The target is a MIP18 family-like domain-containing protein from Bacilli.

Target sequence: MDLTRMREAKDLSPLEEALVERLTTVIDPELGIDLVNLGLIYRADLTQEGVLKVLMTLTTPMCPLADVLIEDLNLAFEDLEEVKEVEVTLTFDPPWTLDKLSRYAKIALGVF

Starting minibinder sequence: GPEEEEDRRLKRIFEGILDYLYEKYANDYEGFLAAASEILMSLWESGDRRAFRIFYRLAFLDNVKFQKRLRQ

Folding the sequences together gives this model.
Amino acid sequence: MDLTRMREAKDLSPLEEALVERLTTVIDPELGIDLVNLGLIYRADLTQEGVLKVLMTLTTPMCPLADVLIEDLNLAFEDLEEVKEVEVTLTFDPPWTLDKLSRYAKIALGVF
Amino acid sequence: GPEEEEDRRLKRIFEGILDYLYEKYANDYEGFLAAASEILMSLWESGDRRAFRIFYRLAFLDNVKFQKRLRQ
């Protein structure tokens, strides 16, 4: 499930909607915007075994907030029965760019 | 208050640093990110979370300005 353009996502199953809802509860504590609207979550795929594989990036490659965000991602799914484990992979290919921000995030951060 | 005054002082210092990096790395986005990341890591390791938060947000705004320049 490609999440870089969340507002353009269509025909999500009820489970997929629940996954996106949980991902949007994870907030960058310094920017005050969720990881989905920041465009930091490239993919999220739930396996048949209940492993949620999250492919994410950061706005800077050596950001110390990575551990905080990964912990919050794990906590976001603790009470969702379909998710038994969260597996986060960090990538910088492609690198994050400002056009990955949602329109909401651009307005909230004063980036036009 | 004393907290707002310290925030203004830190912002002034960090803006100056970021202005320097922005000019030094005018055509080198990876160089800008690497330099900003080193400062973020140093602030995090020092335990000064207030300074970290202020620099993180300012660096994000300069990153956006940098990317806009590259698109011209």

Structures and outcomes alike are computed, not measured: each effect comes from comparing how a structure prediction model scores the interface with and without the swaps.

### W44L, F52M, R57Q, R71G

What if two aromatics and two arginines are replaced together? On the binder's helix 2, W44 rests against the target's P64 and L65. On helix 3, F52 covers E30, P64 and L65, R57 grazes E30, L31 and L109, and R71 forms a salt bridge with D99.

The design underperforms the incumbent, here the starting design, in silico, so the incumbent stays. The model does not place the new side chains reliably. One plausible factor is R71G, which removes the positive charge facing D99, but the four swaps cannot be separated.

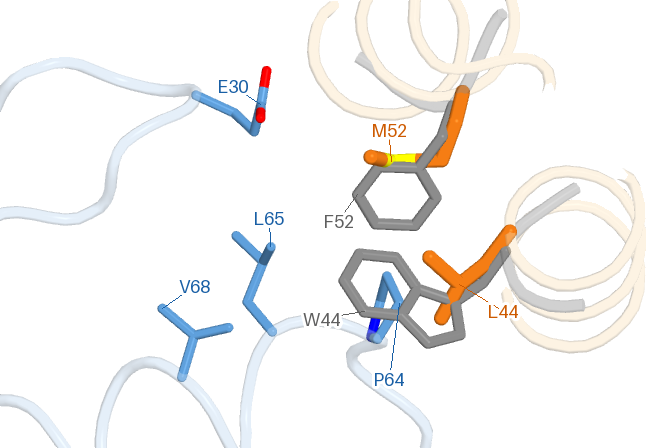
Close-up of F52M and W44L with the target's E30, P64, L65 and V68; the old side chains are gray, the new ones orange and the target's residues blue. Dashes in these pictures mark polar contacts in a single prediction; some don't hold up in repeat predictions, and the text doesn't count them.

### L40W, M41V, R53Y, R71N

Can helix 2 take a larger L40 and a smaller M41 while helix 3 gives up two arginines? L40 only brushes the target's T60 and P64, M41 sits on M62 and P64, R53 lies along E30, and R71 pairs with D99.

Predicted binding is weaker, and the incumbent is kept. No new contact can be read with confidence. Both arginines face acidic target residues, so lost charge attraction may contribute.

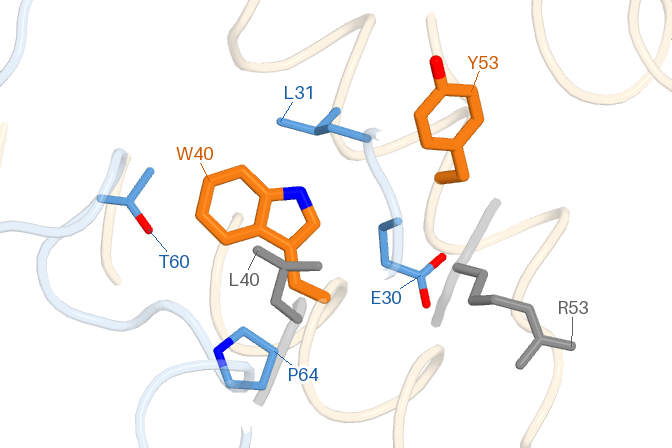
Close-up of R53Y and L40W with the target's E30, L31, T60 and P64.

### M41K, R53K, Y56R, Q67H

Would more positive charge help? M41 touches the target's M62 and P64, and R53 touches E30. Y56 hydrogen-bonds to D28 and also meets E30, L31, C63 and L65. Q67 lies on T97 and L98, with a hydrogen bond to the backbone of L98.

This combination is predicted to be deleterious, and the incumbent holds. The new side chains have no dependable placement. M41K may hurt by setting a charge beside the largely nonpolar M62 and P64, though no swap was tested alone.

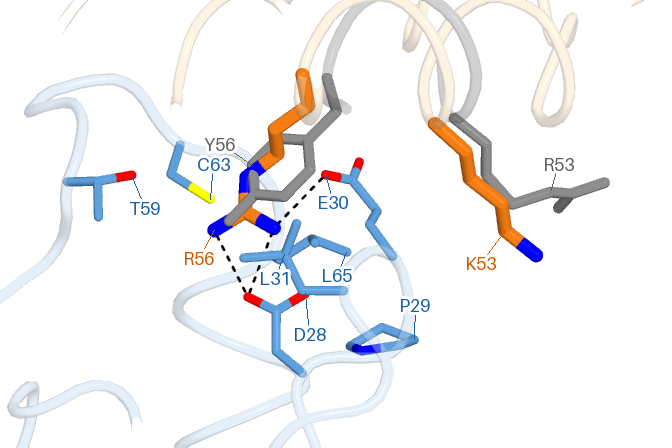
Close-up of Y56R and R53K with the target's D28, P29, E30, L31, T59, C63 and L65.

### R53N, R57K, K68L, R71E

What happens when helix 3's basic residues are rewritten? R53 contacts the target's E30, R57 lightly touches E30, L31 and L109, K68 rests on L98, and R71 holds its salt bridge with D99.

The modelled interaction gets weaker, so nothing carries forward. The model is unsure where the replacements go. R71E would put a negative charge near the negative D99, and that repulsion is a reasonable suspect within the group.

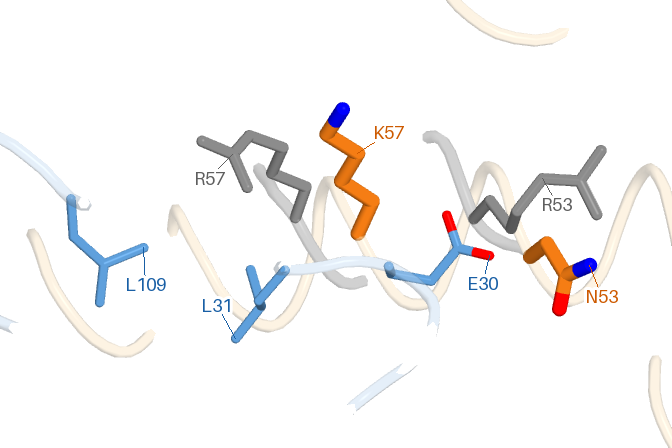
Close-up of R57K and R53N with the target's E30, L31 and L109.

### K11A

Can a residue away from the interface matter? K11, on helix 1, has no steady contact with the target, and this swap is made alone.

Predicted affinity rises by a large margin, and K11A joins the incumbent. A11 touches nothing on the target either. The one recorded gain is a hydrogen bond from Q67 to the backbone of W96, and the contacts do not explain so large an effect.

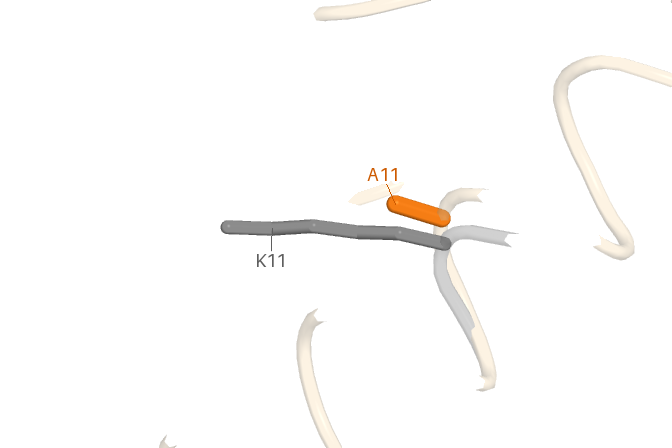
Close-up of K11A, with no target residue close enough to be drawn.

### L33K

What does a lysine do at L33? This helix 2 leucine rests against the target's P61, and nothing else changes.

The swap is predicted to be strongly deleterious, and the incumbent stays. K33 has no trustworthy pose. Trading a greasy side chain for a charged one beside a proline is the likely problem.

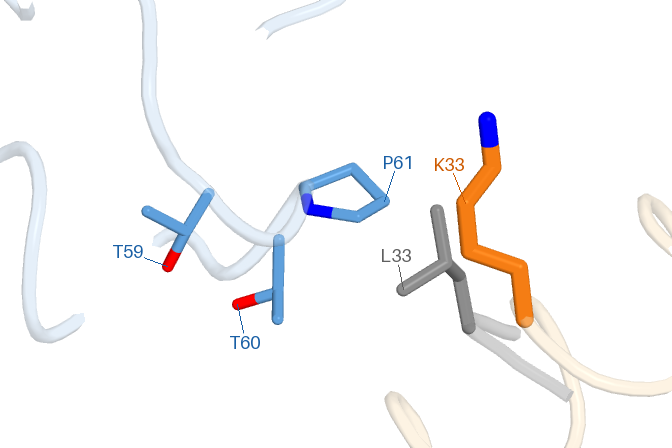
Close-up of L33K with the target's T59, T60 and P61.

### L33E

Would the opposite charge fare differently at L33, against the same P61?

It does not: the design falls far short of the incumbent in silico, and the swap is dropped. E33 is not confidently placed either. Since both signs of charge fail, charge itself, or the loss of the leucine, seems a likelier cause than its sign.

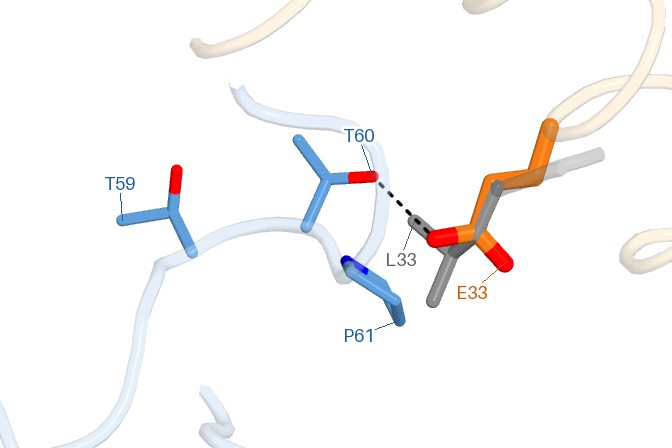
Close-up of L33E with the target's T59, T60 and P61.

### M41Y, F52R, Y56K, F60I

How much of the aromatic surface can be reworked at once? In the incumbent, M41 touches the target's P64, and F52 covers E30, P64 and L65. Y56 hydrogen-bonds to D28 and meets E30, L31 and L65, while F60 sits among L31, T59, W96, L101 and L109.

Predicted binding is much weaker, and the incumbent survives. The new contacts are unresolved. Losing the aromatic rings at 52, 56 and 60 may be costly, but the blame cannot be divided.

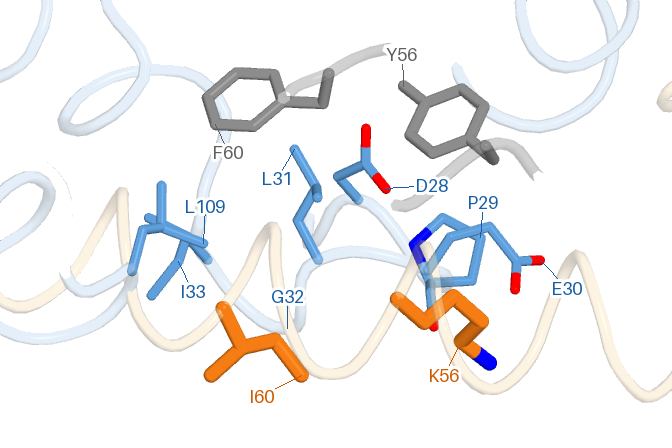
Close-up of F60I and Y56K, laid onto the earlier design's pose, with the target's D28, P29, E30, L31, G32, I33 and L109.

### L40N, Y56F, R57H, F60K

What if Y56 keeps its ring but loses its hydroxyl, while three neighbors change too? Y56 hydrogen-bonds to the target's D28, L40 skims T60 and P64, R57 skims E30 and L31, and F60 fills the space among L31, T59, W96, L101 and L109.

The set is predicted to be highly deleterious and is not kept. No reliable pose emerges. F60K is a plausible contributor, since it sets a charge among mostly nonpolar residues.

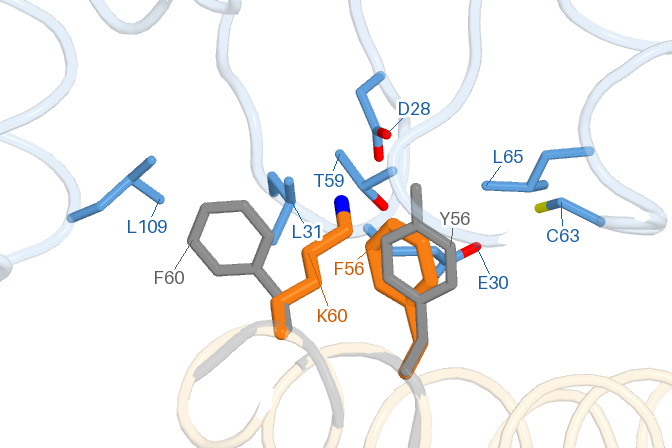
Close-up of Y56F and F60K, laid onto the earlier design's pose, with the target's D28, E30, L31, T59, C63, L65 and L109.

### Y56D, R57K, N63D, V64L

Can helix 3 carry more acid? Y56 hydrogen-bonds to the target's D28 and lies near E30, and R57 grazes E30 and L31. N63 hydrogen-bonds to the backbone of T59, and V64 touches L98 and V111.

Predicted affinity falls sharply, leaving the incumbent in place. The replacements' positions remain uncertain. Y56D would bring a negative charge toward D28 and E30, so repulsion is a fair inference, though not an isolated one.

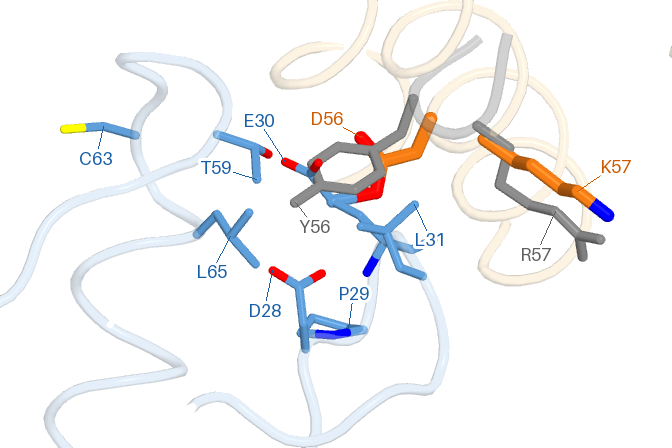
Close-up of Y56D and R57K with the target's D28, P29, E30, L31, T59, C63 and L65.

### L40A, M41N, W44Y, L61R

Could helix 2 do with smaller or more polar side chains? L40 brushes the target's T60 and P64, M41 touches P64, and W44 covers P64, L65 and V68. On helix 3, L61 grazes L109 and V111.

This design outperforms the incumbent in silico, and all four swaps carry forward. A40 and Y44 now rest on P64, and N41 does too while hydrogen-bonding to the backbone of M62. R61 has no steady contact. S37 gains a hydrogen bond to T60, while L33 loses P61. The new polar contacts may help, but no single swap earns the credit.

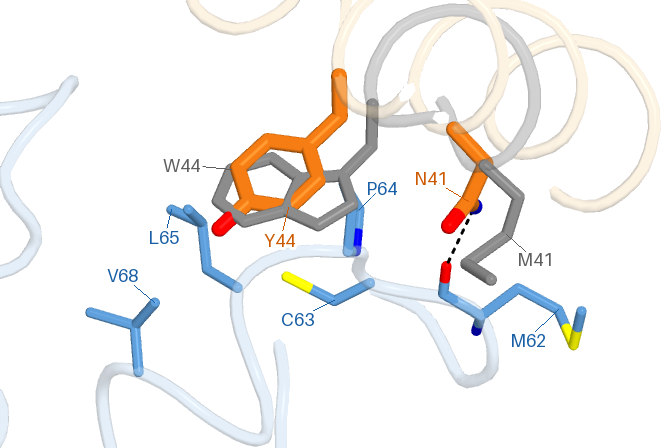
Close-up of W44Y and M41N with the target's M62, C63, P64, L65 and V68.

### S37L, A40E, R53F, F60M

Does the revised helix 2 accept further change? S37 hydrogen-bonds to the target's T60 and touches M62, and A40 rests on P64. On helix 3, R53 skims E30 and F60 sits among L31, T59, W96, L101 and L109.

The modelled interaction gets much weaker, and the incumbent remains. None of the new side chains is placed with confidence. S37L cannot keep the side-chain hydrogen bond to T60, which may be part of the cost.

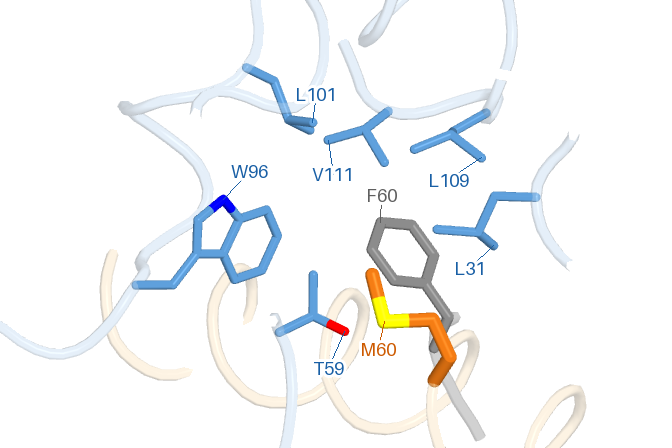
Close-up of F60M with the target's L31, T59, W96, L101, L109 and V111.

### N41R, Y44R, K68E, R71A

Can arginines on helix 2 make up for charge removed from helix 3? N41 hydrogen-bonds to the backbone of the target's M62 and touches P64, where Y44 also rests. K68 hydrogen-bonds to the backbone of V111, and R71 touches L98 and pairs with D99.

Predicted binding is far weaker, so the incumbent stays. R44 does gain a salt bridge with D67 and a hydrogen bond to the backbone of P64. But R41 only grazes P64, E68 only grazes L98, and A71 touches nothing steadily. The lost polar contacts probably outweigh the new ones.

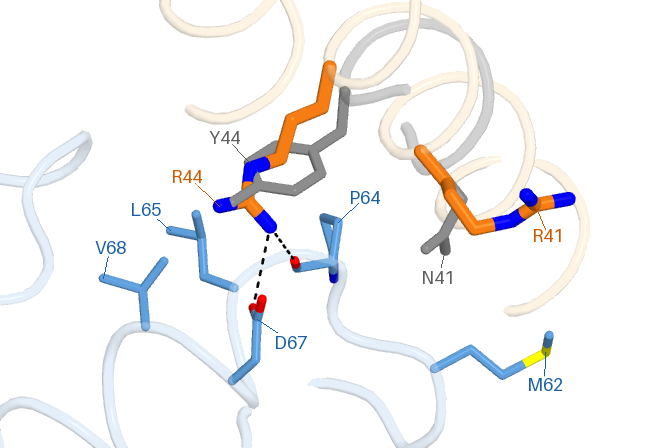
Close-up of Y44R and N41R with the target's M62, P64, L65, D67 and V68.

### F52W, F60Y, K68E, R71H

Is any aromatic good enough at 52 and 60? F52 covers the target's E30, P64 and L65, and F60 meets L31, T59, W96, L101 and L109. K68 hydrogen-bonds to the backbone of V111, and R71 touches L98 and pairs with D99.

The combination is predicted to be severely deleterious, and it is set aside. The model gives no clear view of the new contacts. F60Y may suffer from adding a polar hydroxyl to a mostly nonpolar setting, but three other swaps confound it.

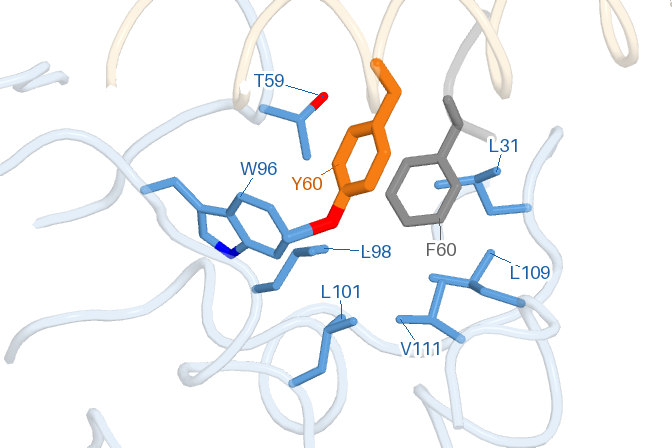
Close-up of F60Y with the target's L31, T59, W96, L98, L101, L109 and V111.

### F52H

What does position 52 show when changed alone? F52 covers the target's E30, P64 and L65.

With histidine there, the design underperforms the incumbent, which is retained. H52 hydrogen-bonds to E30 but no longer reaches P64 or L65. A smaller, more polar ring probably serves this greasy patch less well.

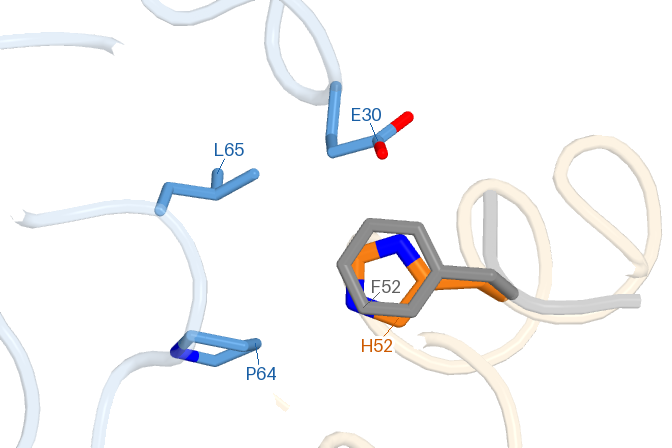
Close-up of F52H with the target's E30, P64 and L65.

### A34L

Can a larger side chain put an idle position to work? A34, on helix 2, makes no steady contact with the target.

The swap is predicted to be neutral, so the incumbent is not replaced. L34 now touches M62, while Q67 loses its hydrogen bond to the backbone of W96. The gain and the loss may roughly cancel.

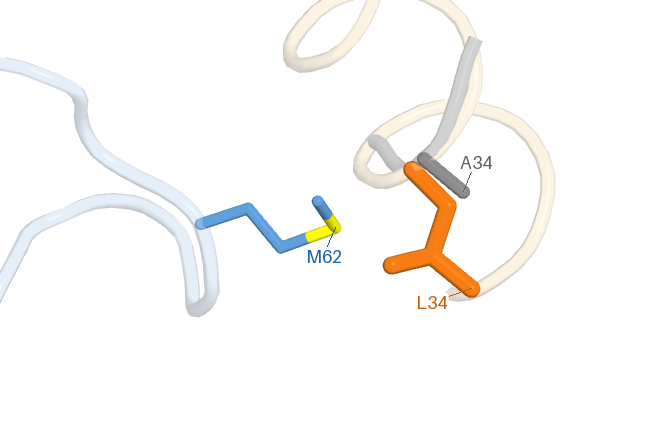
Close-up of A34L with the target's M62.

### The final design

Which design finishes best? It is the one carrying K11A, L40A, M41N, W44Y and L61R, with predicted binding far stronger than the start's.

Final minibinder sequence: GPEEEEDRRLARIFEGILDYLYEKYANDYEGFLAAASEIANSLYESGDRRAFRIFYRLAFRDNVKFQKRLRQ

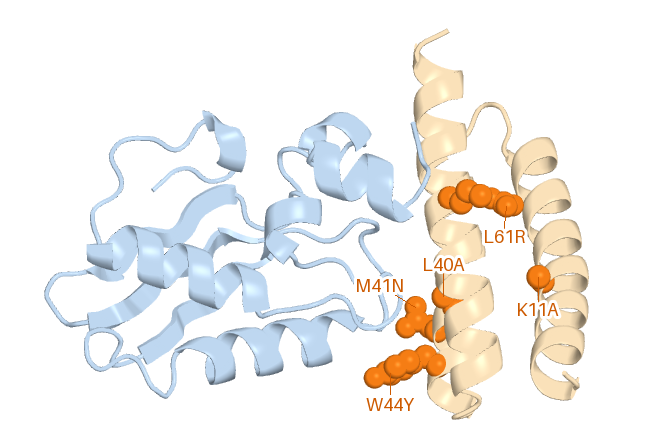
The whole final complex, with the target pale blue, the binder pale orange and the side chains that differ from the start shown as orange spheres.

### What does this target want from a binder?

The predictions favor an aromatic core on helix 3. Phenylalanine at 52 suits the target's E30, P64 and L65, as the lone histidine swap supports. Phenylalanine at 60, among L31, W96, L101 and L109, and tyrosine at 56, beside D28, are also worth keeping, though their replacements were only tested in groups.

At the far end of helix 3, they favor a positive R71 facing D99. Every set that removed it did worse, but never by itself. N63, Q67 and K68 add hydrogen bonds to the target's backbone.

On helix 2, small or moderately polar side chains suit the stretch from T60 to P64: S37, A40, N41 and Y44 work there together. Avoid charge at 33. Both charged swaps fail badly, even though the final L33 no longer touches P61, so that contact may not be the whole story. Charge at 40, 41 and 44 also appears only in losing sets.

Finally, look beyond the contacts: K11A brings a large predicted gain that they leave unexplained.